Antibody Fv design against a bacterial DUF6883 domain-containing protein

The target was a bacterial DUF6883 domain-containing protein, modelled with this sequence: MKLPGRDRAFVPERKLTAYLLSLSHPVGRAKARFFHRFGFDASNTDLLRDELLALALARHADVARTEHTAYGTKYVVDGSLSTPSGDEVVVRTVWMIEKSEPDARRFVTAYPA

The starting Fv, numbered sequentially along each chain, was: VH: QVQLVQSGAEVKKPGSSVKVSCKASGGSIRKLVISWVRQAPGQGLEWMGWINPKHGTTNYAQKFQGRVIITADESSNTAYMELNSLKSEDTAVYYCAKKQKIPSKYAGIINTDALDIWGQGTMVTVSS VL: DIVLTQTPLSLPVSLGDQASISCRSSQSVLDDYGDNFLHWYLQKPGQSPKLLIYKASNRYSGVPDRFSGSGSGTDFTLKISRVEAEDLGVYFCSQALLNRPTTFGAGTKLELK

Predicted complex (target, then binder):
């Protein structure tokens, strides 16, 4: 099973700049250290966005877990990112289909699998 | 196994530019990170920068920032290092080398940042 | 930049001797995952450098087991248990992480007495 409607996936810029790549964010800073180690930072957020979108579209990226919440459905997709450092890292990504926005597949978070 | 073959020796005048090529075989350059390292006669090794061709990302040593341009051409499977505004102190052997990749127990496949495969070197002589 | 200090700069030996070469880093090269990004190369006269040891203690493919690396953080040692003629040349240590400039030690010339 693939992420439903994965061609409509998107990654909010603030999710990258204010959370996933923020070394000062109280929840996200451990994730930010991981991504910074592999060459993602505020100067190249388009690379991380593009890699996350490519992961969602990958032929072998199956949904590992589905979580139903009051706000909608979360989909966990494991896959590989190609990094600016030239590494191939395996990450767990989380995508959301909100009940209020059923056409959108919004990136929630990513972390080492 | 990947091999890296560099262009031939060059003699240059001060103020000119040189562009050294590094052709990969036995694998796609898109899957490599190529570093450039130089060695002046009788001296040690000096890192200049690297490129990841997949993303076109580069990282340059501060000493060479503004003078060095590292590029890659996937269609010819070749990386290039261009050094501008040459001076006599730029006389050196210029090497390309690729970063070693290994499986990681914490991530997929990572660089150790060690340079495991080196080109044969290109002598660039800068003199009047 | 991280400075690597190699000692000695010249190491005269007889064949069959044990040799020991030190590399001291001005800052720790230990990453968050417990890996030391400190590597050793041999450059024989007229040749490109060749990788011997990566991440402080791992022998590269084809490197004889008489070569060993040890150390952590800032202090590292390369040992050759029984020097052979093919081991003569200049030994360099290096450190590199994506977000830091790559640096090399000045080299240690292993030569016959």
């Amino acid at each position: 099973m693939k992420l439903p409607g994965r061609d409509r996936a998107f990654v909010p810029e603030r999710k990258l700049t204010a959370y996933l790549l923020s070394l000062s964010h109280p929840v996200g800073r451990a994730k930010a250290r991981f991504f910074h180690r592999f060459g993602f930072d505020a100067s190249n957020t388009d690379l991380l966005r593009d890699e996350l979108l490519a992961l969602a579209l990958a032929r072998h990226a199956d949904v590992a877990r589905t979580e139903h919440t009051a706000y909608g459905t979360k989909y966990v997709v494991d896959g590989s990112l190609s990094t600016p450092s030239g590494d191939e890292v395996v990450v767990r990504t989380v995508w959301m289909i909100e009940k209020s926005e059923p056409d959108a597949r919004r990136f929630v978070t990513a972390y080492p699998a | 196994q990947v091999q890296l073959v560099q262009s031939g020796a060059e003699v240059k005048k001060p103020g000119s530019s040189v562009k050294v090529s590094c052709k990969a075989s036995g694998g796609s350059i898109r899957k490599l990170v190529i570093s450039w390292v130089r060695q002046a006669p009788g001296q040690g090794l000096e890192w200049m920068g690297w490129i990841n061709p997949k993303h076109g990302t580069t990282n340059y040593a501060q000493k060479f920032q503004g003078r060095v341009i590292i590029t890659a051409d996937e269609s010819s499977n070749t990386a290039y290092m261009e050094l501008n505004s040459l001076k006599s102190e730029d006389t050196a052997v210029y090497y390309c080398a690729k970063k070693q990749k290994i499986p990681s127990k914490y991530a997929g496949i990572i660089n150790t940042d060690a340079l495991d495969i080196w080109g044969q070197g290109t002598m660039v002589t800068v003199s009047s | 930049d991280i400075v690597l200090t190699q000692t000695p700069l010249s190491l005269p030996v007889s064949l069959g001797d044990q040799a020991s070469i030190s590399c001291r880093s001005s800052q720790s090269v230990l990453d968050d995952y417990g890996d030391n990004f400190l590597h050793w190369y041999l450059q024989k006269p007229g040749q490109s450098p060749k990788l011997l040891i990566y991440k402080a203690s791992n022998r590269y493919s084809g490197v004889p087991d008489r070569f060993s690396g040890s150390g952590s953080g800032t202090d590292f040692t390369l040992k050759i248990s029984r020097v052979e003629a093919e081991d003569l040349g200049v030994y360099f240590c290096s450190q590199a992480l994506l977000n830091r400039p790559t640096t090399f030690g000045a080299g240690t010339k292993l030569e016959l007495k």

All structures and binding changes described here were computational predictions, not experimental observations.

Round 1 combined heavy-chain Ser28 to Thr, Gly108 to Val and Asp113 to Gly, and predicted affinity roughly matched that of the template (the best design so far, here the starting one). Positions 28 and 113 had no stable target contact before or after. In CDR-H3, Gly108 had only grazed the target, whereas Val packed against target Glu88 and formed a backbone hydrogen bond with it. Heavy-chain His55 and Asn111 lost hydrogen bonds, so gains and losses may have cancelled. The template was unchanged.

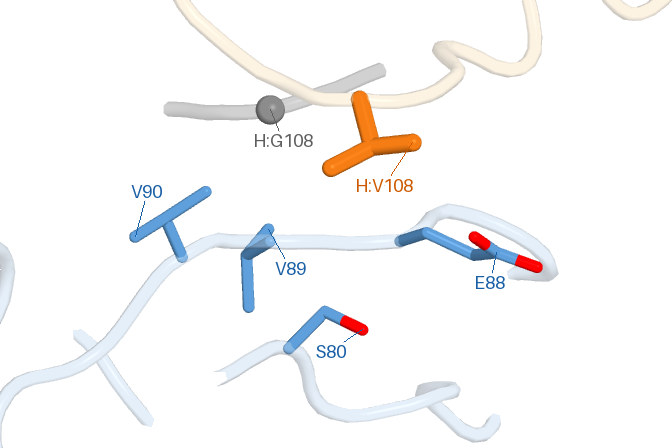
Heavy-chain Gly108 to Val near target Glu88, Val89 and Val90, with the old side chain in gray, the new one in orange and target residues in blue. Each close-up shows one of several predicted models, with close polar atoms joined by dashes; the text follows the consensus of the predictions, so the two can differ.

In round 2, with heavy-chain Ile109 to Tyr, predicted binding deteriorated sharply. Ile109 had paired its backbone with that of target strand residue Glu88. The variant could not be placed reliably, leaving no new contacts to compare. A bulky ring may have been hard to fit beside the strand. Ile109 stayed.

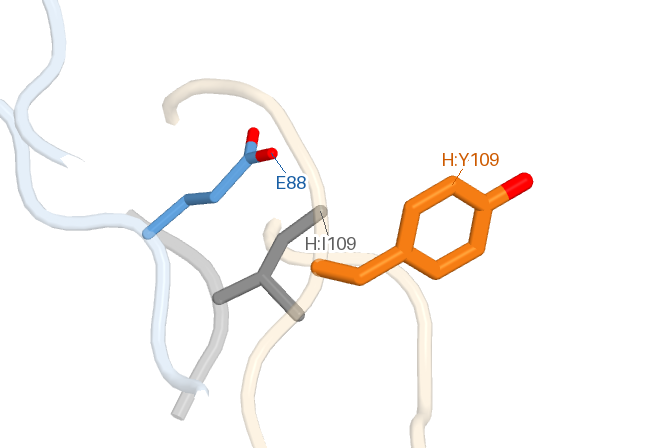
Heavy-chain Ile109 to Tyr, with target Glu88.

Round 3, heavy-chain His55 to Ser, Gly108 to Val and Asn111 to Lys, produced looser predicted binding than the template. His55, in CDR-H2, had packed against target Leu47, Ser82 and Thr83 and hydrogen-bonded to Glu51 and the Thr83 backbone. Asn111 had hydrogen-bonded to target Ser85 and Asp87. The variant's binding position was uncertain. Since Val108 had been tolerated in round 1, disturbing the other two sites was the likelier cause. All three substitutions were dropped.

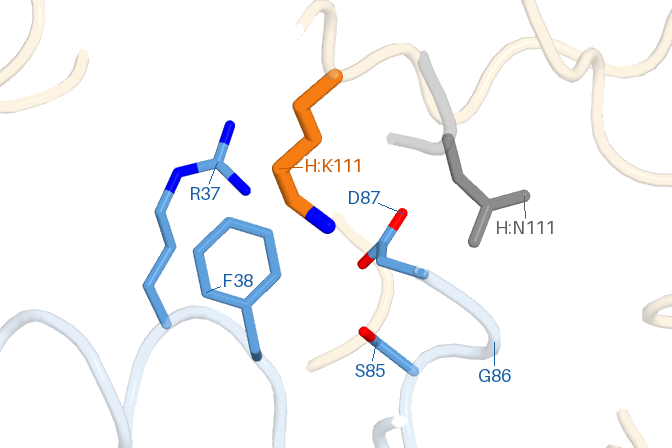
Heavy-chain Asn111 to Lys, laid onto the earlier design's pose, near target Phe38, Ser85 and Asp87.

In round 4, predicted binding under heavy-chain Ile110 to Leu was essentially preserved. Leu packed against target Phe38 and Asp87 just as Ile had, consistent with a site that accepted either of these similarly sized hydrophobic side chains. The template kept Ile.

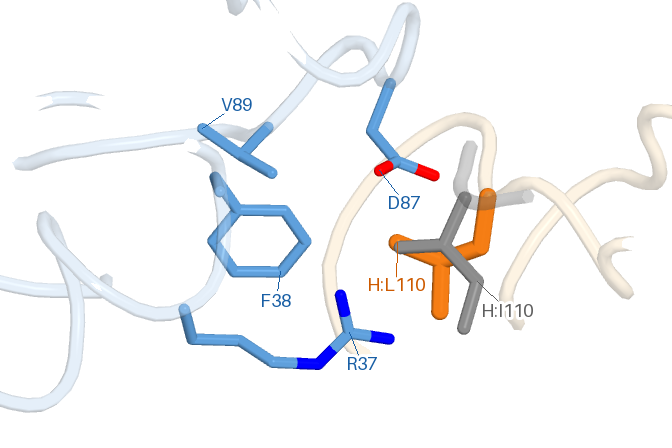
Heavy-chain Ile110 to Leu among target Arg37, Phe38, Asp87 and Val89.

The round 5 variant carried heavy-chain Asn111 to Tyr, and its predicted affinity increased. Tyr gave up the hydrogen bonds to target Ser85 and Asp87 and packed against Phe38 on a target helix. Heavy-chain Trp50 gained packing with target Ser85, and heavy-chain Lys101 traded a hydrogen bond to target Gly86 for a salt bridge with Glu88, while heavy-chain Ile109 lost its backbone pairing. Aromatic packing and the new charge pair apparently outweighed the lost hydrogen bonds. This variant became the template.

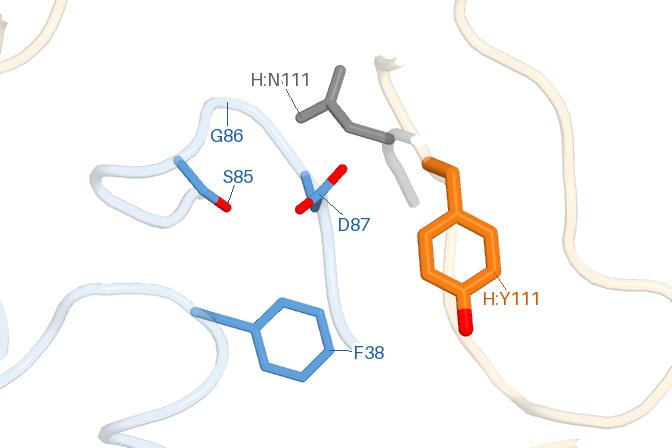
Heavy-chain Asn111 to Tyr beside target Phe38, Ser85, Gly86 and Asp87.

In round 6, with heavy-chain Asn52 to Phe and Tyr111 to Arg, predicted binding improved. Asn52, in CDR-H2, had hydrogen-bonded to the backbone of target Thr83 and Pro84. Phe instead lay against Ser82 and Gly86, where glycine's lack of a side chain could let a flat ring approach closely. Arg111 exchanged packing on target Phe38 for a salt bridge with the acidic Asp87, and heavy-chain Thr112 gained a hydrogen bond to the target Ser85 backbone. This round could not divide the credit between the substitutions, and both entered the template.

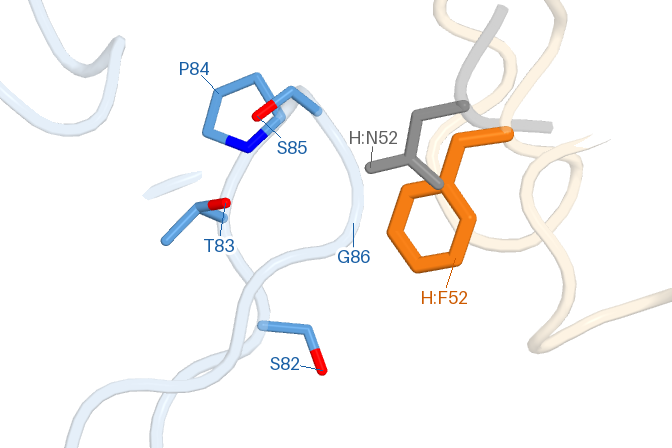
Heavy-chain Asn52 to Phe beside target Ser82 through Gly86.

Round 7, light-chain Tyr33 to Leu, produced looser predicted binding. This CDR-L1 tyrosine had hydrogen-bonded to target Arg37 and packed against both Arg37 and Phe38. Leu only brushed Arg37, suggesting that this helix was better served by a broad ring with a polar tip. Tyr33 was retained.

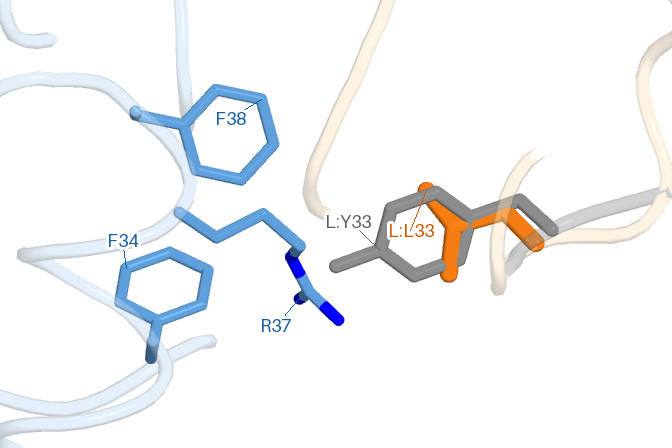
Light-chain Tyr33 to Leu, with target Phe34, Arg37 and Phe38.

In round 8, predicted binding under heavy-chain Gln100 to Val, Pro103 to Lys and Ala107 to Phe was improved. None of these CDR-H3 positions touched the target consistently, before or after. Elsewhere, heavy-chain Lys101 gained packing with target Glu88 and heavy-chain Thr112 a hydrogen bond to the target Gly86 backbone, while CDR-H2 both gained and lost contacts. A change in loop shape was possible, but the contacts did not clearly explain the result. All three were carried into the template.

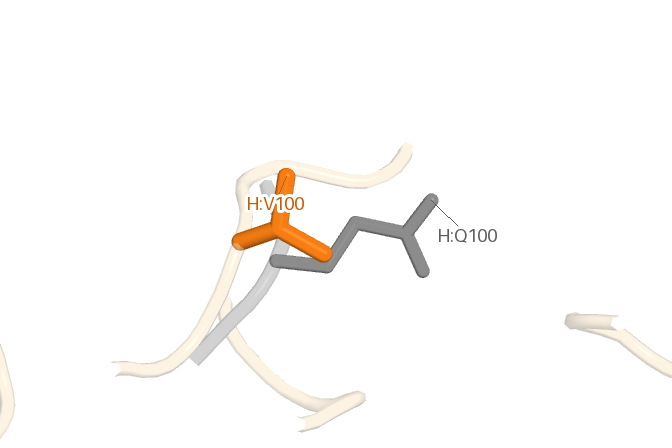
Heavy-chain Gln100 to Val, with no target residue close enough to be drawn.

The round 9 variant combined heavy-chain Phe52 to Leu and Ile110 to Ser with light-chain Tyr33 to Leu, and predicted affinity decreased greatly. In the template, Phe52 rested on target Gly86, Ile110 paired its backbone with target Glu88, and Tyr33 held target Arg37 and Phe38. No dependable complex emerged with all three altered. Leu33 had already been unfavorable alone, but the other shares of the loss could not be separated here. None was kept.

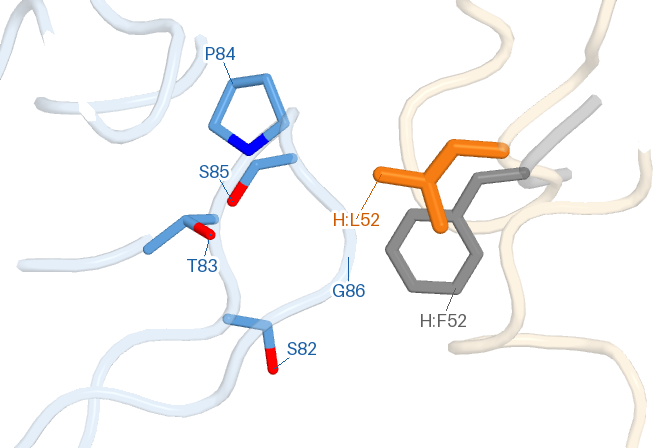
Heavy-chain Phe52 to Leu near target Ser82 through Gly86.

In round 10, with heavy-chain Phe52 to His, predicted binding deteriorated markedly. Phe had packed on target Gly86, and the His variant had no trustworthy placement. Its smaller, more polar ring seemed a poor replacement, so aromatic character alone was probably insufficient. The template stood.

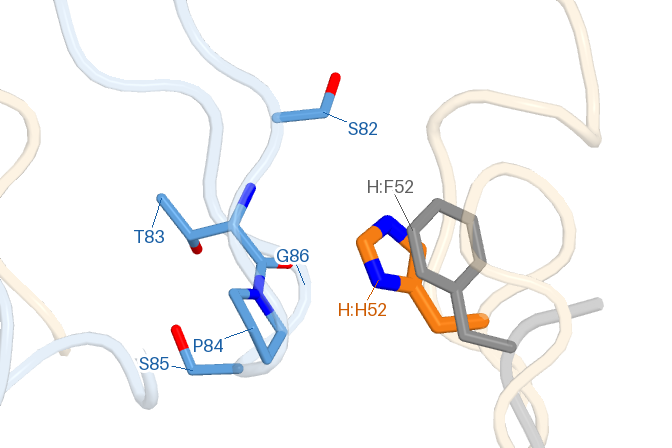
Heavy-chain Phe52 to His, with target Ser82, Pro84 and Gly86.

Round 11, heavy-chain Phe52 back to Asn, produced looser predicted binding. Asn recovered its hydrogen bonds to the backbone of target Thr83 and Pro84 but lost the packing on Gly86, even as heavy-chain Thr112 gained contacts with target Gly86 and Asp87. This single reversion showed that Phe52 contributed in its own right in this template, probably through that packing. Phe remained.

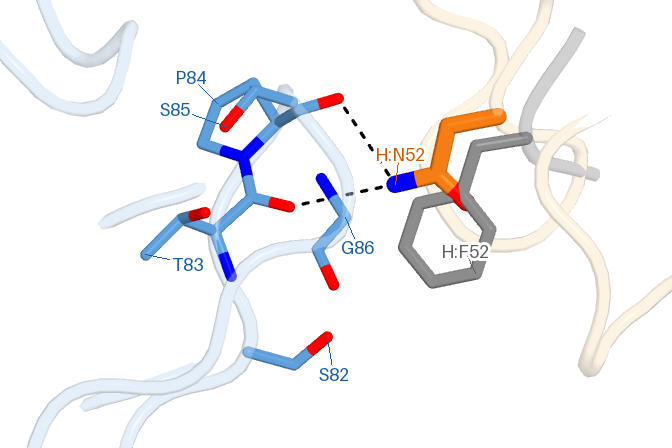
Heavy-chain Phe52 to Asn beside target Thr83, Pro84 and Gly86.

In round 12, predicted binding under light-chain Phe37 to Met was impaired. Neither side chain made lasting contact with the target. However, light-chain Tyr33 lost its packing on target Arg37, and heavy-chain His55 shifted from target Ser82 toward Thr83. Phe37 may have supported CDR-L1 from behind the interface, and it stayed in the template.

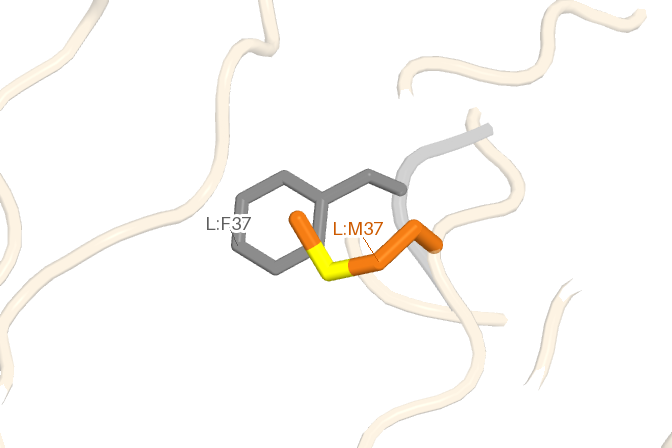
Light-chain Phe37 to Met, with no target residue near enough to be shown.

The round 13 variant carried heavy-chain Phe52 to Ser, and predicted affinity fell steeply. Ser gave up the packing on target Gly86 and merely grazed Pro84, while heavy-chain His55 traded a hydrogen bond with target Ser82 for contacts with Thr83. Offering neither Phe's surface nor Asn's hydrogen bonds, Ser probably left the site underfilled. It was not adopted.

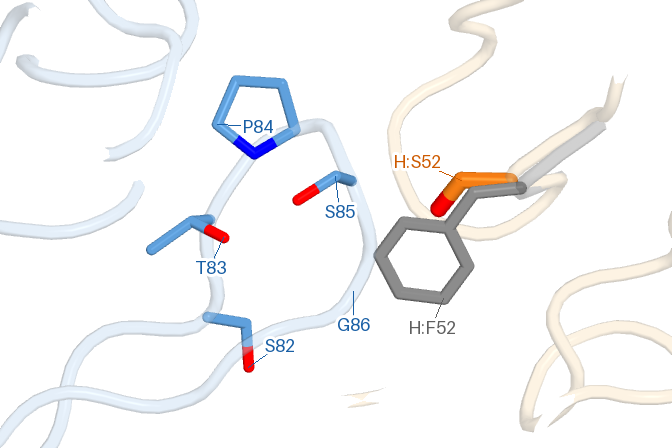
Heavy-chain Phe52 to Ser near target Ser82, Pro84 and Gly86.

In round 14, with heavy-chain His55 to Tyr, predicted binding deteriorated substantially. Tyr kept His's packing on target Leu47, Ser82 and Pro84, added Thr83 and hydrogen-bonded to Glu51, but lost the hydrogen bond to the Ser82 side chain. In CDR-H3, Lys101 lost its salt bridge with target Glu88 and Thr112 its hydrogen bond to target Gly86, although Phe107 gained some packing. The larger ring may have fitted locally at the cost of shifting the rest of the interface. His55 was kept.

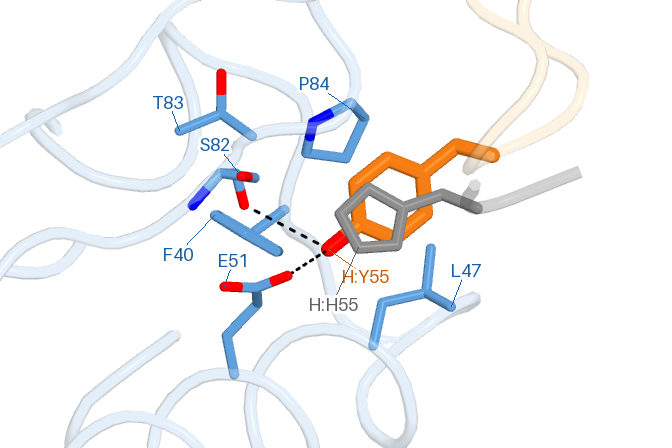
Heavy-chain His55 to Tyr among target Leu47, Glu51, Ser82, Thr83 and Pro84.

Round 15, heavy-chain Phe52 to Asn, Phe107 to Ala and Gly108 to Lys, produced much looser predicted binding. Asn52 again left target Gly86 for Thr83 and Pro84, and position 107 remained without stable contact. Gly108 had paired its backbone with target Val90, whereas Lys lost that bond and touched target Ala113. The drop exceeded that for Asn52 alone, suggesting that one or both CDR-H3 substitutions added to it. The template did not change.

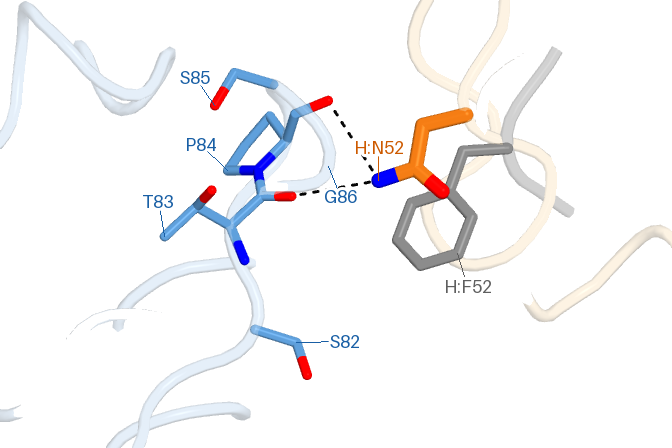
Heavy-chain Phe52 to Asn, with target Ser82 through Gly86.

In round 16, predicted binding under heavy-chain Gly108 to His and Ile109 to Tyr was severely impaired. The template used Gly108 for backbone pairing with target Val90 and Ile109 for packing on target Phe38, and the variant could not be positioned with confidence. Tyr109 had fared similarly in round 2 and may have been enough to cause the loss, leaving the effect of His108 unknown. Both were discarded.

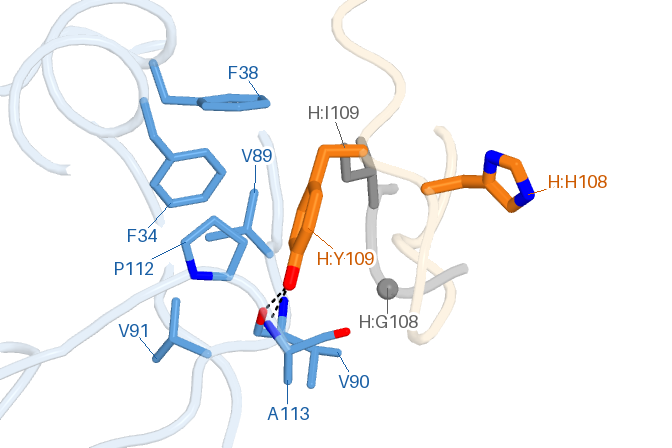
Heavy-chain Gly108 to His and Ile109 to Tyr near target Phe34, Phe38, Val89 and Val90.

The round 17 variant carried heavy-chain Phe52 to Leu alone, and predicted affinity decreased sharply. Where Phe had packed on target Gly86, Leu made only glancing contact with Thr83 and Gly86, and light-chain Tyr33 lost its packing on target Phe38. Hydrophobicity alone seemed insufficient, since branched Leu supplied neither a flat ring nor Asn's compensating hydrogen bonds. The template kept Phe.

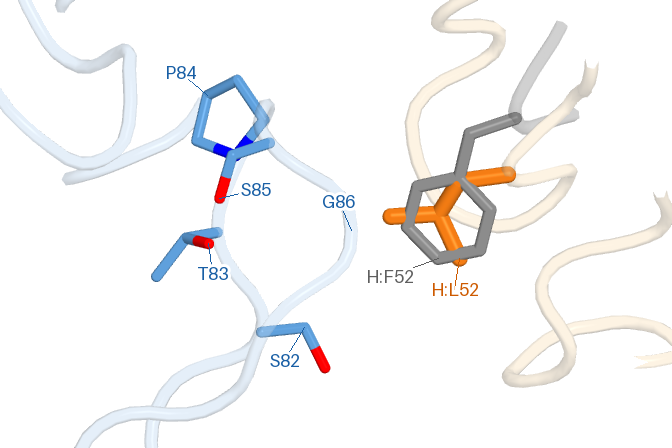
Heavy-chain Phe52 to Leu beside target Thr83, Pro84 and Gly86.

The best design overall was the round 8 template, which had a confidently modelled interface and was predicted to bind far better than the start. It carried heavy-chain Asn52 to Phe, Gln100 to Val, Pro103 to Lys, Ala107 to Phe and Asn111 to Arg, giving this sequence: VH: QVQLVQSGAEVKKPGSSVKVSCKASGGSIRKLVISWVRQAPGQGLEWMGWIFPKHGTTNYAQKFQGRVIITADESSNTAYMELNSLKSEDTAVYYCAKKVKIKSKYFGIIRTDALDIWGQGTMVTVSS VL: DIVLTQTPLSLPVSLGDQASISCRSSQSVLDDYGDNFLHWYLQKPGQSPKLLIYKASNRYSGVPDRFSGSGSGTDFTLKISRVEAEDLGVYFCSQALLNRPTTFGAGTKLELK

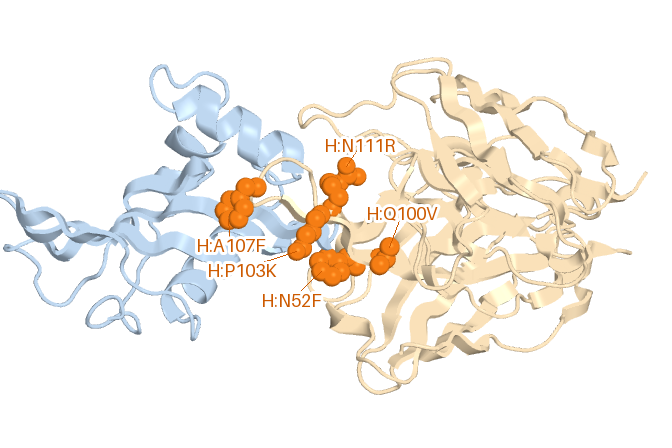
The whole final complex, with the target in pale blue, the binder in pale orange and side chains that differ from the start as orange spheres.

The predictions favored a binder that gripped the target's strand and loop segment from Ser82 to Val90 together with the helix bearing Arg37 and Phe38. In CDR-H2, they favored a large, flat, nonpolar Phe at heavy-chain 52 against target Gly86, and a compact, hydrogen-bonding His at heavy-chain 55 among target Leu47, Glu51 and Ser82. In CDR-H3, the best design paired the backbones of Gly108 and Ile110 with target Val90 and Glu88, set aliphatic Ile109 on target Phe38, and met target Glu88 and Asp87 with the positive charges of Lys101 and Arg111, although Arg111 was never tested alone. On the light chain, the predictions favored Tyr33 against target Arg37 and Phe38, accompanied by a salt bridge from light-chain Asp32 to that arginine, with light-chain Phe37 as a likely support.

The substitutions to avoid, by these predictions, were His, Ser, Leu and, less severely, Asn at heavy-chain 52, Tyr at heavy-chain 55 or 109, Leu at light-chain 33 and Met at light-chain 37. Added local contacts were no guarantee of better predicted binding when contacts elsewhere in the interface were lost.